# Design notebook: a nanobody against the LprI N-terminal domain-containing protein

The target is the bacterial lysozyme inhibitor LprI N-terminal domain-containing protein, possibly one domain of a longer chain.

Target sequence: MQQLESLYRQGYQSEVVDRTLEKMIALENAQTRRELEIIEADLQVYERQYQMTSRDFQERFHDGELGDGADYFEWSALCDMAQILRERLHALQSER

Starting nanobody, with residues numbered sequentially along the chain: QVQLVESGGGSVQAGGSLRLSCAASGYRWPFGKHGWFRQAPGKEREGVAALWSDPQDMYYADSVKGRFTVSLDNAKNTVYLQMNSLKPEDTALYYCAADKLMNNGDQSASKLKYWGQGTQVTVSA

All structures and all changes in binding described here are computed; none has been measured.

Design 1. As far as binding the target goes, Lys33Asn is predicted to be strongly detrimental. The edit sits in CDR1, the first binding loop. In the parent, here the starting nanobody, Lys33 only grazes the target's Leu78. With Asn33 the model no longer settles on a way of docking, so no new contacts can be read. Asn is shorter than Lys and still polar beside a nonpolar leucine, which may contribute, but so slight a contact does not explain so large a drop. The parent stays as it was.

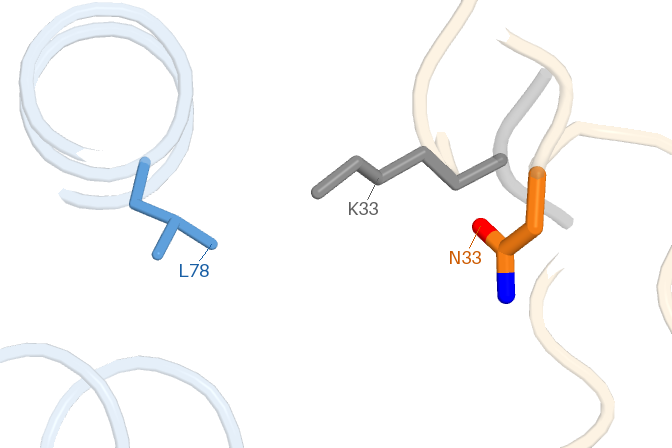
Close-up of Lys33Asn laid onto the parent's pose, with the old side chain in gray, the new one in orange and the target's Leu78 in blue. Throughout, dashed lines are the polar contacts of just the one model drawn; the discussion ignores those that don't recur across predictions.

Design 2. The predicted interaction between the target and the Asp54Thr + Pro55Ala variant suffers badly. Both edits are in CDR2. In the parent, Asp54 forms a salt bridge with the target's Arg88, though it also lies near the like-charged Glu28. Pro55 rests against the target's Met81, Ile84, Leu85 and Arg88. The variant has no reliable docked position. Thr cannot replace the lost negative charge and Ala offers less surface than Pro, so either edit could be to blame; the pair does not separate them. Neither is kept.

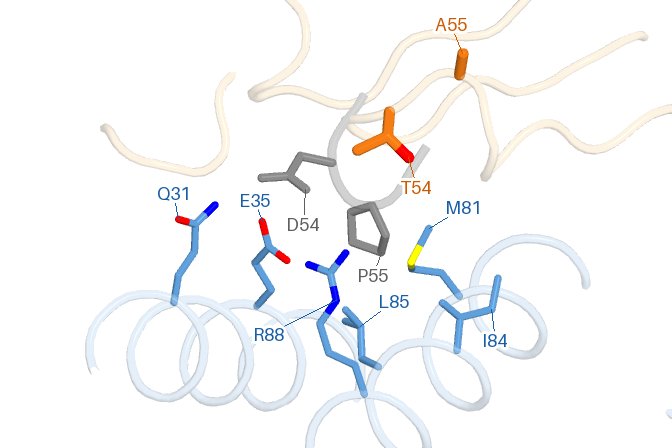
Close-up of Asp54Thr and Pro55Ala laid onto the parent's pose, with the target's Gln31, Glu35, Met81, Ile84, Leu85 and Arg88.

Design 3. Variant Pro55Arg + Tyr59Val + Lys113Arg is annotated as affinity-lowering, a large predicted loss. Pro55 and Tyr59 belong to CDR2, Lys113 to CDR3. The parent's Tyr59 contacts the target's Phe73, Ser76, Ala77 and Asp80 and hydrogen-bonds to Ser76, while Lys113 makes a salt bridge with the target's Glu74. Once edited, the complex cannot be placed with confidence. Arg55 probably puts a positive charge near the target's Arg88, and Val59 has no polar group to bond with Ser76. Arg113 keeps its charge, so it is the less obvious suspect, but the edits were not tested apart. The parent is unchanged.

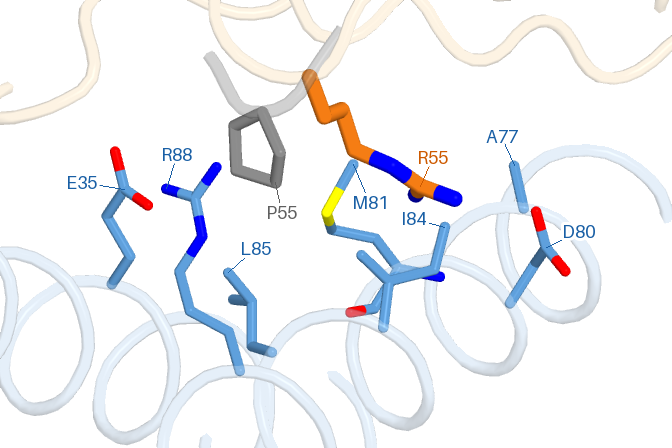
Close-up of Pro55Arg laid onto the parent's pose, with the target's Glu35, Ala77, Asp80, Met81, Ile84, Leu85 and Arg88.

Design 4. Predicted affinity for the target after Tyr59Arg: much reduced. This single edit replaces the CDR2 tyrosine that lies on the target's Phe73, Ser76, Ala77 and Asp80 and hydrogen-bonds to Ser76. No trustworthy pose comes back for Arg59. The likely cost is a charged, non-aromatic side chain where the tyrosine ring had met Phe73 and Ala77. The target's Asp80 might have been expected to welcome the positive charge, so the explanation is only partial. The parent keeps Tyr59.

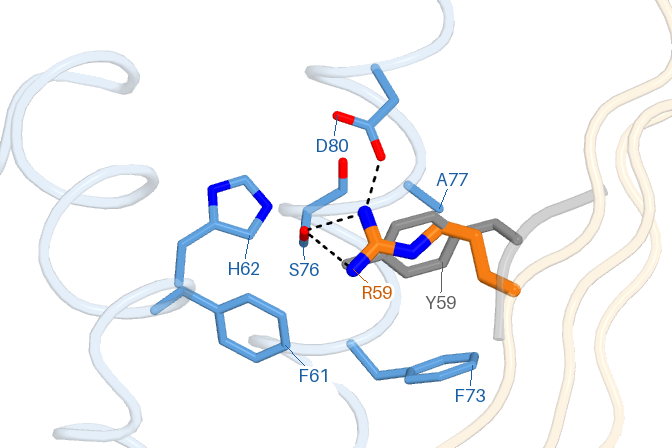
Close-up of Tyr59Arg, with the target's Phe61, His62, Phe73, Ser76, Ala77 and Asp80.

Design 5. Lys33Thr + Pro55Phe + Leu101Gly seems to diminish predicted affinity greatly. The edits fall in CDR1, CDR2 and CDR3 in turn. Lys33 and Leu101 are only marginal in the parent, the first near the target's Leu78, the second near Glu35 and Ile38; Pro55 has the fuller contact, with Met81, Ile84, Leu85 and Arg88. The variant's docking is left unresolved. Phe55 is much bulkier than Pro and may not fit the same space, but with three edits made together this remains a guess. None is carried forward.

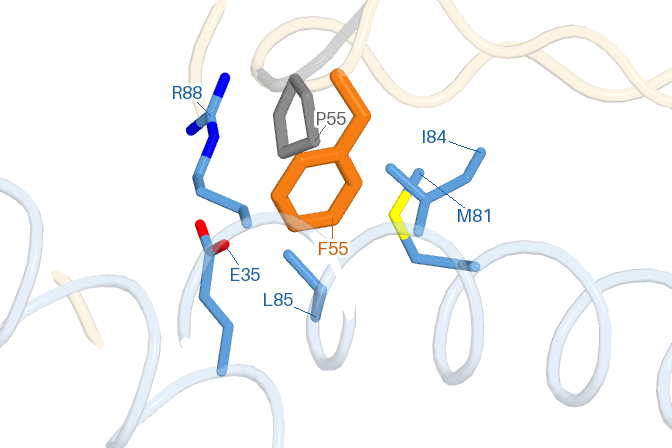
Close-up of Pro55Phe laid onto the parent's pose, with the target's Glu35, Met81, Ile84, Leu85 and Arg88.

Design 6. Adding Asp54Tyr + Pro55His + Lys113Asp to the binder should make binding much weaker, by prediction. In the parent, Asp54 and Lys113 each form a salt bridge, with the target's Arg88 and Glu74 respectively, and Pro55 sits between Met81, Ile84, Leu85 and Arg88. The model finds no dependable arrangement for the variant. Charge offers the simplest inference: Tyr54 gives up the negative partner of Arg88, and Asp113 would set a negative charge against Glu74. The share owed to each edit is unknown. The parent stands.

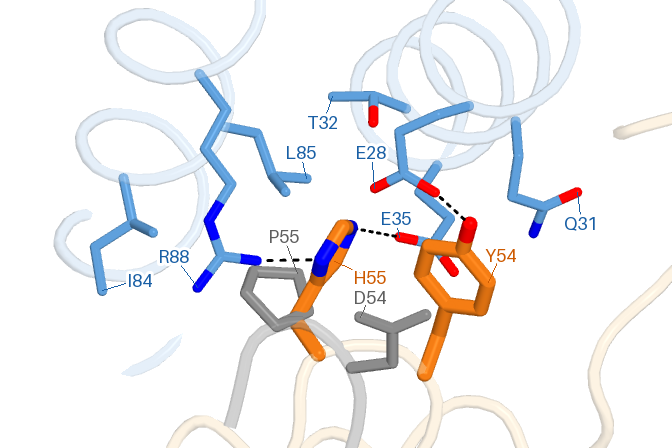
Close-up of Asp54Tyr and Pro55His, with the target's Glu28, Gln31, Thr32, Glu35, Ile84, Leu85 and Arg88.

Design 7. As far as binding the target goes, Lys33Leu is predicted to be beneficial, by a plain margin. The CDR1 lysine had only grazed the target's Leu78; Leu33 now settles against Ala77. Elsewhere, Phe31 gains contact with Glu35, Ala109 with Tyr46, and Ser110 a hydrogen bond to Glu74, while Asp57 loses Met81 and Ala61 loses Phe73. A nonpolar side chain probably suits this nonpolar patch better than a charged one. Lys33Leu is carried forward, and the parent now has Leu33.

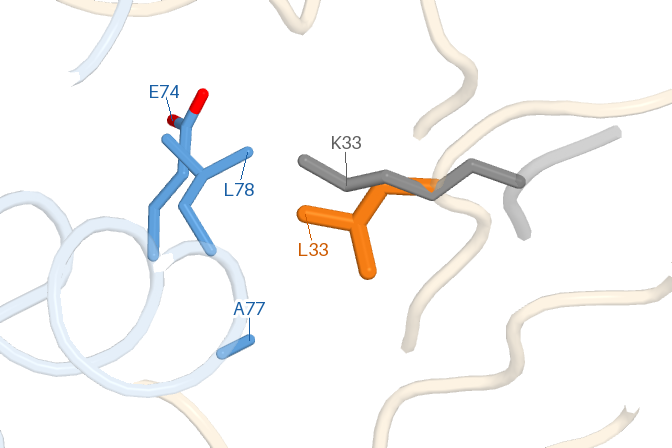
Close-up of Lys33Leu, with the target's Glu74, Ala77 and Leu78.

Design 8. The predicted interaction between the target and the Pro55Leu + Tyr59Asp + Ser110Asn variant suffers badly. In the new parent, Pro55 touches the target's Met81 and Leu85, Tyr59 keeps its contacts with Phe73, Ser76, Ala77 and Asp80, and Ser110, in CDR3, hydrogen-bonds to Glu74. The variant gives no pose worth reading. Asp59 would bring a negative charge close to the target's own Asp80, a plausible source of repulsion, though the other two edits may share the blame. All three are dropped.

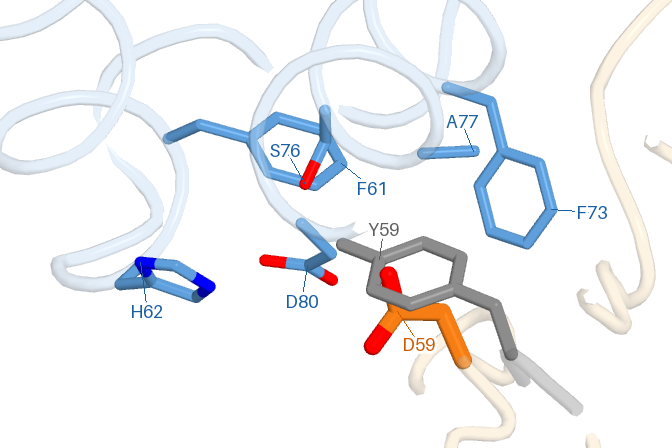
Close-up of Tyr59Asp, with the target's Phe61, His62, Phe73, Ser76, Ala77 and Asp80.

Design 9. Variant Leu33Asp + Tyr59Glu + Ser110Thr is annotated as affinity-lowering, again with a large predicted loss. The parent's Leu33 lies on the target's Ala77, Tyr59 spans Phe73 to Asp80, and Ser110 hydrogen-bonds to Glu74. The modelled binding mode is lost. Two new negative charges, one replacing a nonpolar contact and the other near Asp80, are the likeliest burden, since this face of the target is rich in acidic residues. Thr110 is a milder change, but nothing isolates it. The parent remains.

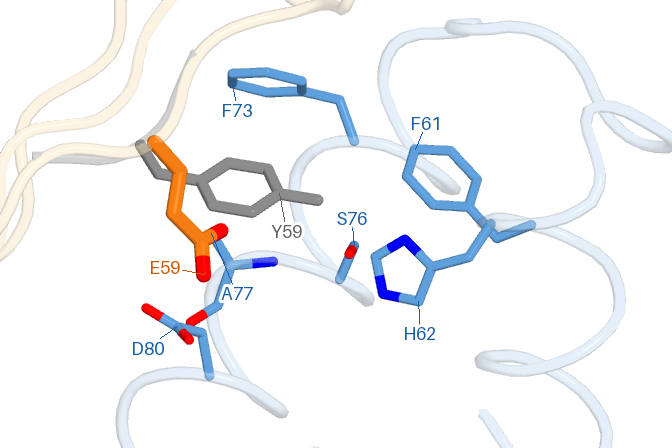
Close-up of Tyr59Glu laid onto the parent's pose, with the target's Phe61, His62, Phe73, Ser76, Ala77 and Asp80.

Design 10. Predicted affinity for the target after Trp52Phe + Pro55Ala + Ser108Asp: much reduced. Trp52, in CDR2, covers the target's Ile39, Ala77, Leu78 and Met81 in the parent; Pro55 touches Met81 and Leu85; Ser108, in CDR3, merely brushes Val45. The model commits to no placement for the variant. Phe and Ala are both smaller than the residues they replace, so a thinner nonpolar contact around Met81 is a reasonable inference, with Asp108's part unknown. The parent keeps all three original residues.

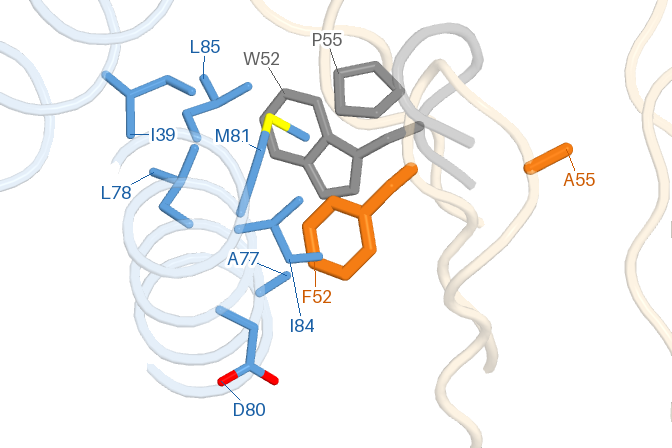
Close-up of Trp52Phe and Pro55Ala, with the target's Ile39, Ala77, Leu78, Asp80, Met81, Ile84 and Leu85.

Design 11. Phe31His + Pro55Trp seems to diminish predicted affinity greatly. Here the new contacts can be read. Phe31, in CDR1, had rested on the target's Glu35 and Ile39; His31 holds on to nothing. Trp55 still reaches Leu85 and adds Glu35 and Arg88, but gives up Met81, and the neighboring Asp57 loses Ile84. The more polar His may suit Ile39 less well than Phe did. Trp55's added contacts evidently do not rescue the pair, and neither edit is retained.

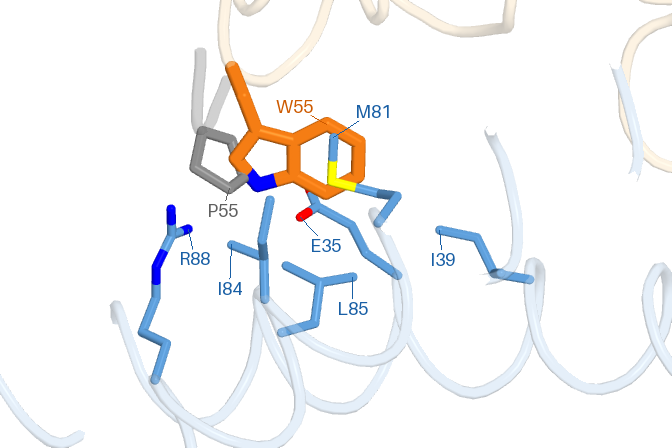
Close-up of Pro55Trp, with the target's Glu35, Ile39, Met81, Ile84, Leu85 and Arg88.

Design 12. Adding Leu112Tyr to the binder should make binding much weaker, by prediction. Leu112, near the end of CDR3, lies against the target's Glu74; Tyr112 makes no lasting contact. Around it, Tyr59 loses Phe73, Glu46 loses Asp68, and the binder's Asp99 comes close to Glu74, negative against negative. The larger, more polar Tyr may not fit where Leu did. The parent retains Leu112.

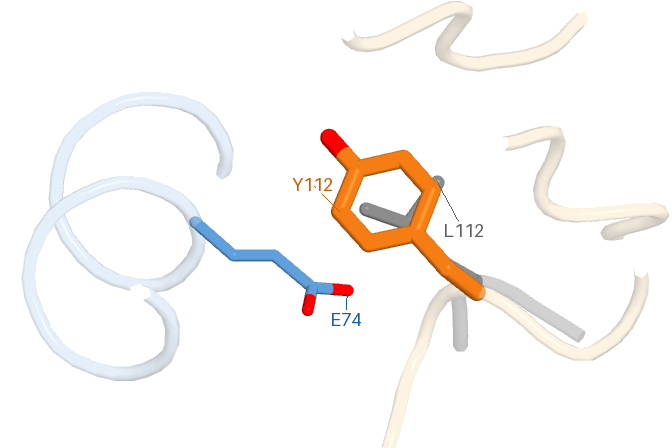
Close-up of Leu112Tyr, with the target's Glu74.

Design 13. As far as binding the target goes, Phe31Lys + Leu33Ala + Asp54Pro is predicted to be strongly detrimental. In the parent, Phe31 rests on the target's Glu35 and Ile39, Leu33 on Ala77, and Asp54 lies at the margin of Glu35 and Arg88. The variant's position stays undetermined. Ala33 is nonpolar but smaller than Leu, and Pro54 removes a negative charge near Arg88; both fit a loss, yet neither can be singled out. Lys31 might have been expected to suit Glu35, and shows no sign of rescuing the design. The parent is kept.

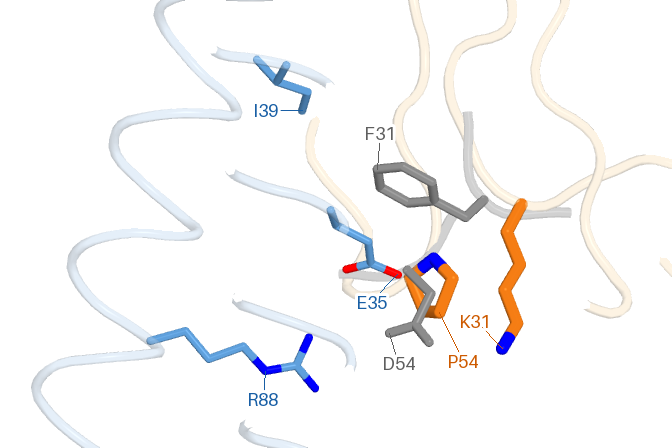
Close-up of Phe31Lys and Asp54Pro laid onto the parent's pose, with the target's Glu35, Ile39 and Arg88.

Design 14. The predicted interaction between the target and the Pro55Ile variant suffers badly. This edit stands alone. Ile55 stays on the target's Met81 and picks up Ile84, but leaves Leu85. Nearby, Tyr59 loses its hydrogen bond to Ser76, and Ser110 its hydrogen bond to Glu74. Ile is as nonpolar as this patch seems to ask, so polarity is not the problem; its different size and shape may disturb the neighbors, though the contacts do not fully account for the fall. Pro55 stays.

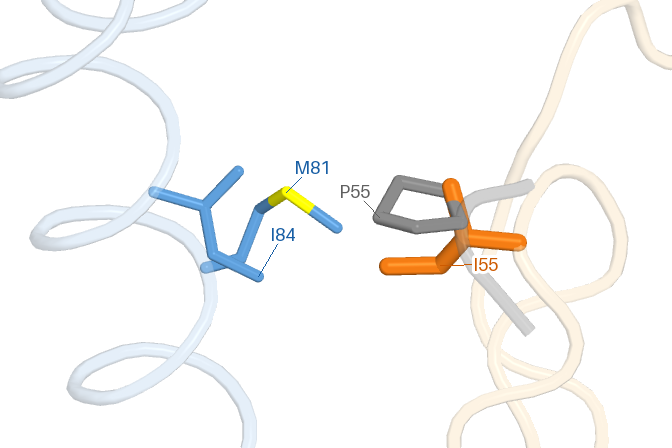
Close-up of Pro55Ile, the parent laid onto the new pose, with the target's Met81 and Ile84.

Design 15. Variant Pro55Phe is annotated as affinity-lowering, a plain predicted loss. Phe55 keeps the target's Met81 and Leu85 and adds Arg88, and the binder's Lys100 gains a salt bridge with Asp42. Against that, Tyr59 loses its hydrogen bond to Ser76 and Asp57 its contact with Ile84. The bulk of the ring may displace the rest of CDR2, so that more contact at position 55 does not mean a better interface. The parent again keeps Pro55.

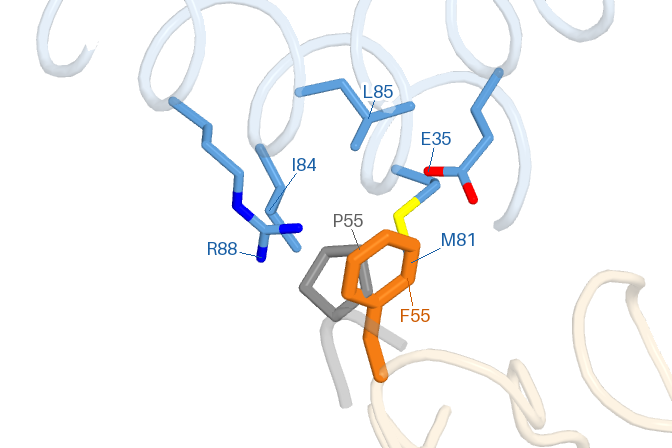
Close-up of Pro55Phe, with the target's Glu35, Met81, Ile84, Leu85 and Arg88.

Design 16. Predicted affinity for the target after Asp54Leu + Ser110Val + Lys111Gly: reduced, by a plain margin. Leu54 finds no stable partner. Val110 swaps a hydrogen bond to the target's Glu74 for contact with Asp42, Val45 and Tyr46. The parent's Lys111 had a salt bridge with Asp42, contact with Leu78 and a backbone hydrogen bond to Glu74; Gly111 barely meets Tyr46 and Glu74. Losing the lysine's positive charge beside Asp42 is the clearest candidate cause, but the trio is not separated. The parent is unaltered.

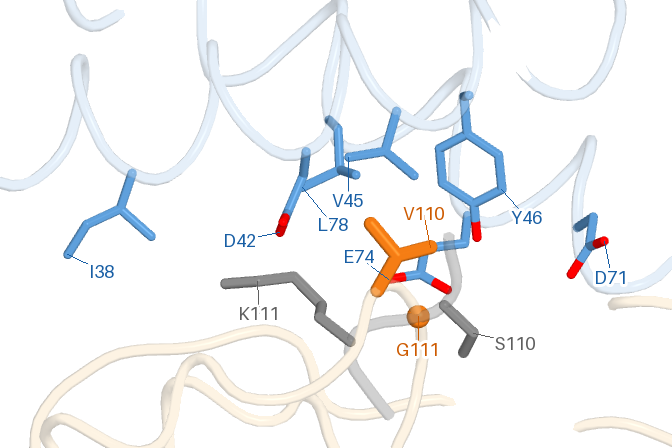
Close-up of Ser110Val and Lys111Gly, with the target's Ile38, Asp42, Val45, Tyr46, Asp71, Glu74 and Leu78.

Design 17. Asp57Tyr + Tyr59Ser seems to enhance predicted affinity, plainly. Both edits are in CDR2. Asp57 had touched the target's Ile84 while sitting uncomfortably near the like-charged Asp80. Tyr57 contacts Ala77, Asp80, Met81 and Ile84 and hydrogen-bonds to Asp80. Ser59, by contrast, keeps only a faint touch on Phe73. The likely gain is at position 57, where repulsion gives way to an aromatic contact, but the edits arrive together. Both are carried forward with Leu33 into the new parent.

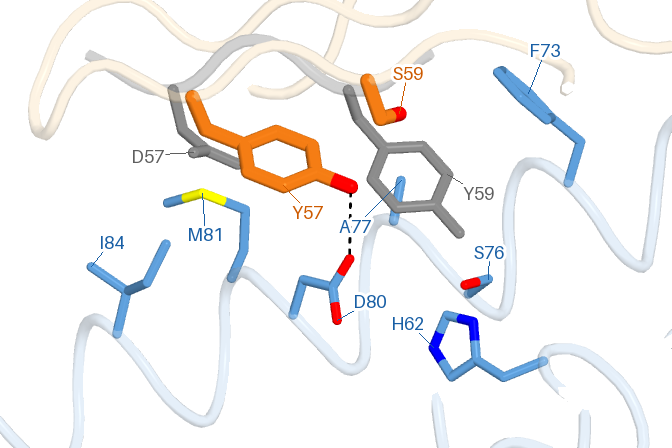
Close-up of Asp57Tyr and Tyr59Ser, with the target's His62, Phe73, Ser76, Ala77, Asp80, Met81 and Ile84.

Design 18. Adding Asn104Thr + Ser108Glu + Ala109Leu to the binder should make binding tighter, by a plain predicted margin. All three edits are in CDR3, and all three parent residues are marginal. Leu109 now lies on the target's Arg34 and Ile38; Thr104 and Glu108 have no settled contact. The whole pose shifts: Trp52 gains Glu35, Lys111 gains Ile38 and Lys113 regains its salt bridge with Glu74, while Phe37 loses Phe73 and Leu112 loses Glu74. Leu109's larger nonpolar side chain is the likeliest help, though not proven apart from its companions. All three are carried forward.

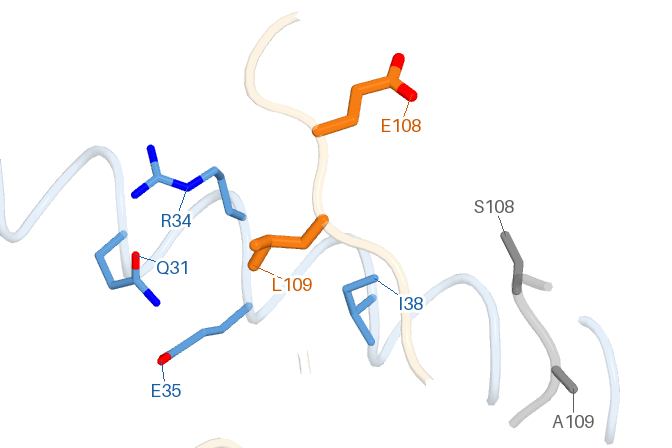
Close-up of Ser108Glu and Ala109Leu, the parent laid onto the new pose, with the target's Gln31, Arg34, Glu35 and Ile38.

The overall best is this last design, carrying Lys33Leu + Asp57Tyr + Tyr59Ser + Asn104Thr + Ser108Glu + Ala109Leu. Its predicted binding is far better than the starting nanobody's, and its modelled interface is confident.

Final sequence: QVQLVESGGGSVQAGGSLRLSCAASGYRWPFGLHGWFRQAPGKEREGVAALWSDPQYMSYADSVKGRFTVSLDNAKNTVYLQMNSLKPEDTALYYCAADKLMNTGDQELSKLKYWGQGTQVTVSA

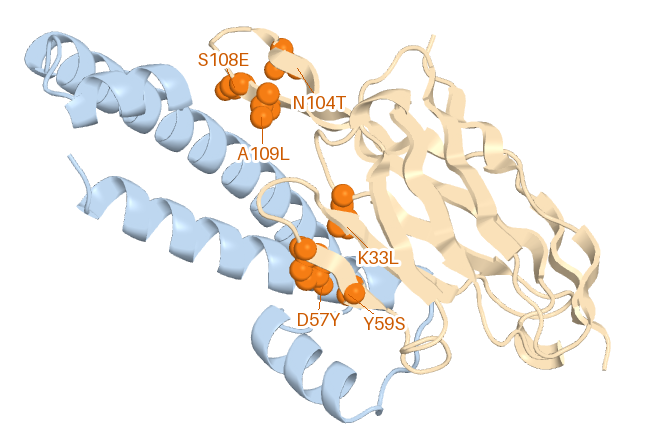
The whole final complex, with the target in pale blue, the binder in pale orange and the side chains that differ from the start as orange spheres.

What this target wants from a binder, as far as the predictions favor anything, is nonpolar side chains over its helical ridge, framed by well-placed charges. Position 33 favors Leu against Ala77 and Leu78: Asn alone fares far worse, and Thr, Asp and Ala all sit in failed groups. Position 55 favors Pro beside Met81, Ile84, Leu85 and Arg88. Every replacement tried there loses, and Ile and Phe do so on their own, so added bulk or extra contact is no substitute for fit. Position 52 appears to want the broad Trp, though Phe was tried only in company.

Position 57 favors Tyr, which meets Asp80 without repelling it. Position 59 should not be Arg, and Val, Asp and Glu appear only in losing groups; Ser is accepted alongside Tyr57, so the original Tyr59 contacts are not indispensable. Position 109 favors Leu on Arg34 and Ile38, again on grouped evidence, and position 112 favors Leu over Tyr.

For charge, the predictions favor Asp54 facing Arg88, Lys111 facing Asp42 and Lys113 facing Glu74, though these were edited only in groups. Arg113 also sits in a failed group, so positive charge alone may not be enough. Framework residues Arg45 and Gly47, never edited, hold the target's Ala70 and Asp68 through backbone hydrogen bonds and are sensibly left alone. The main things to avoid are new negative charges against the target's acidic residues, especially Glu74 and Asp80, and polar replacements where the binder meets its nonpolar patches.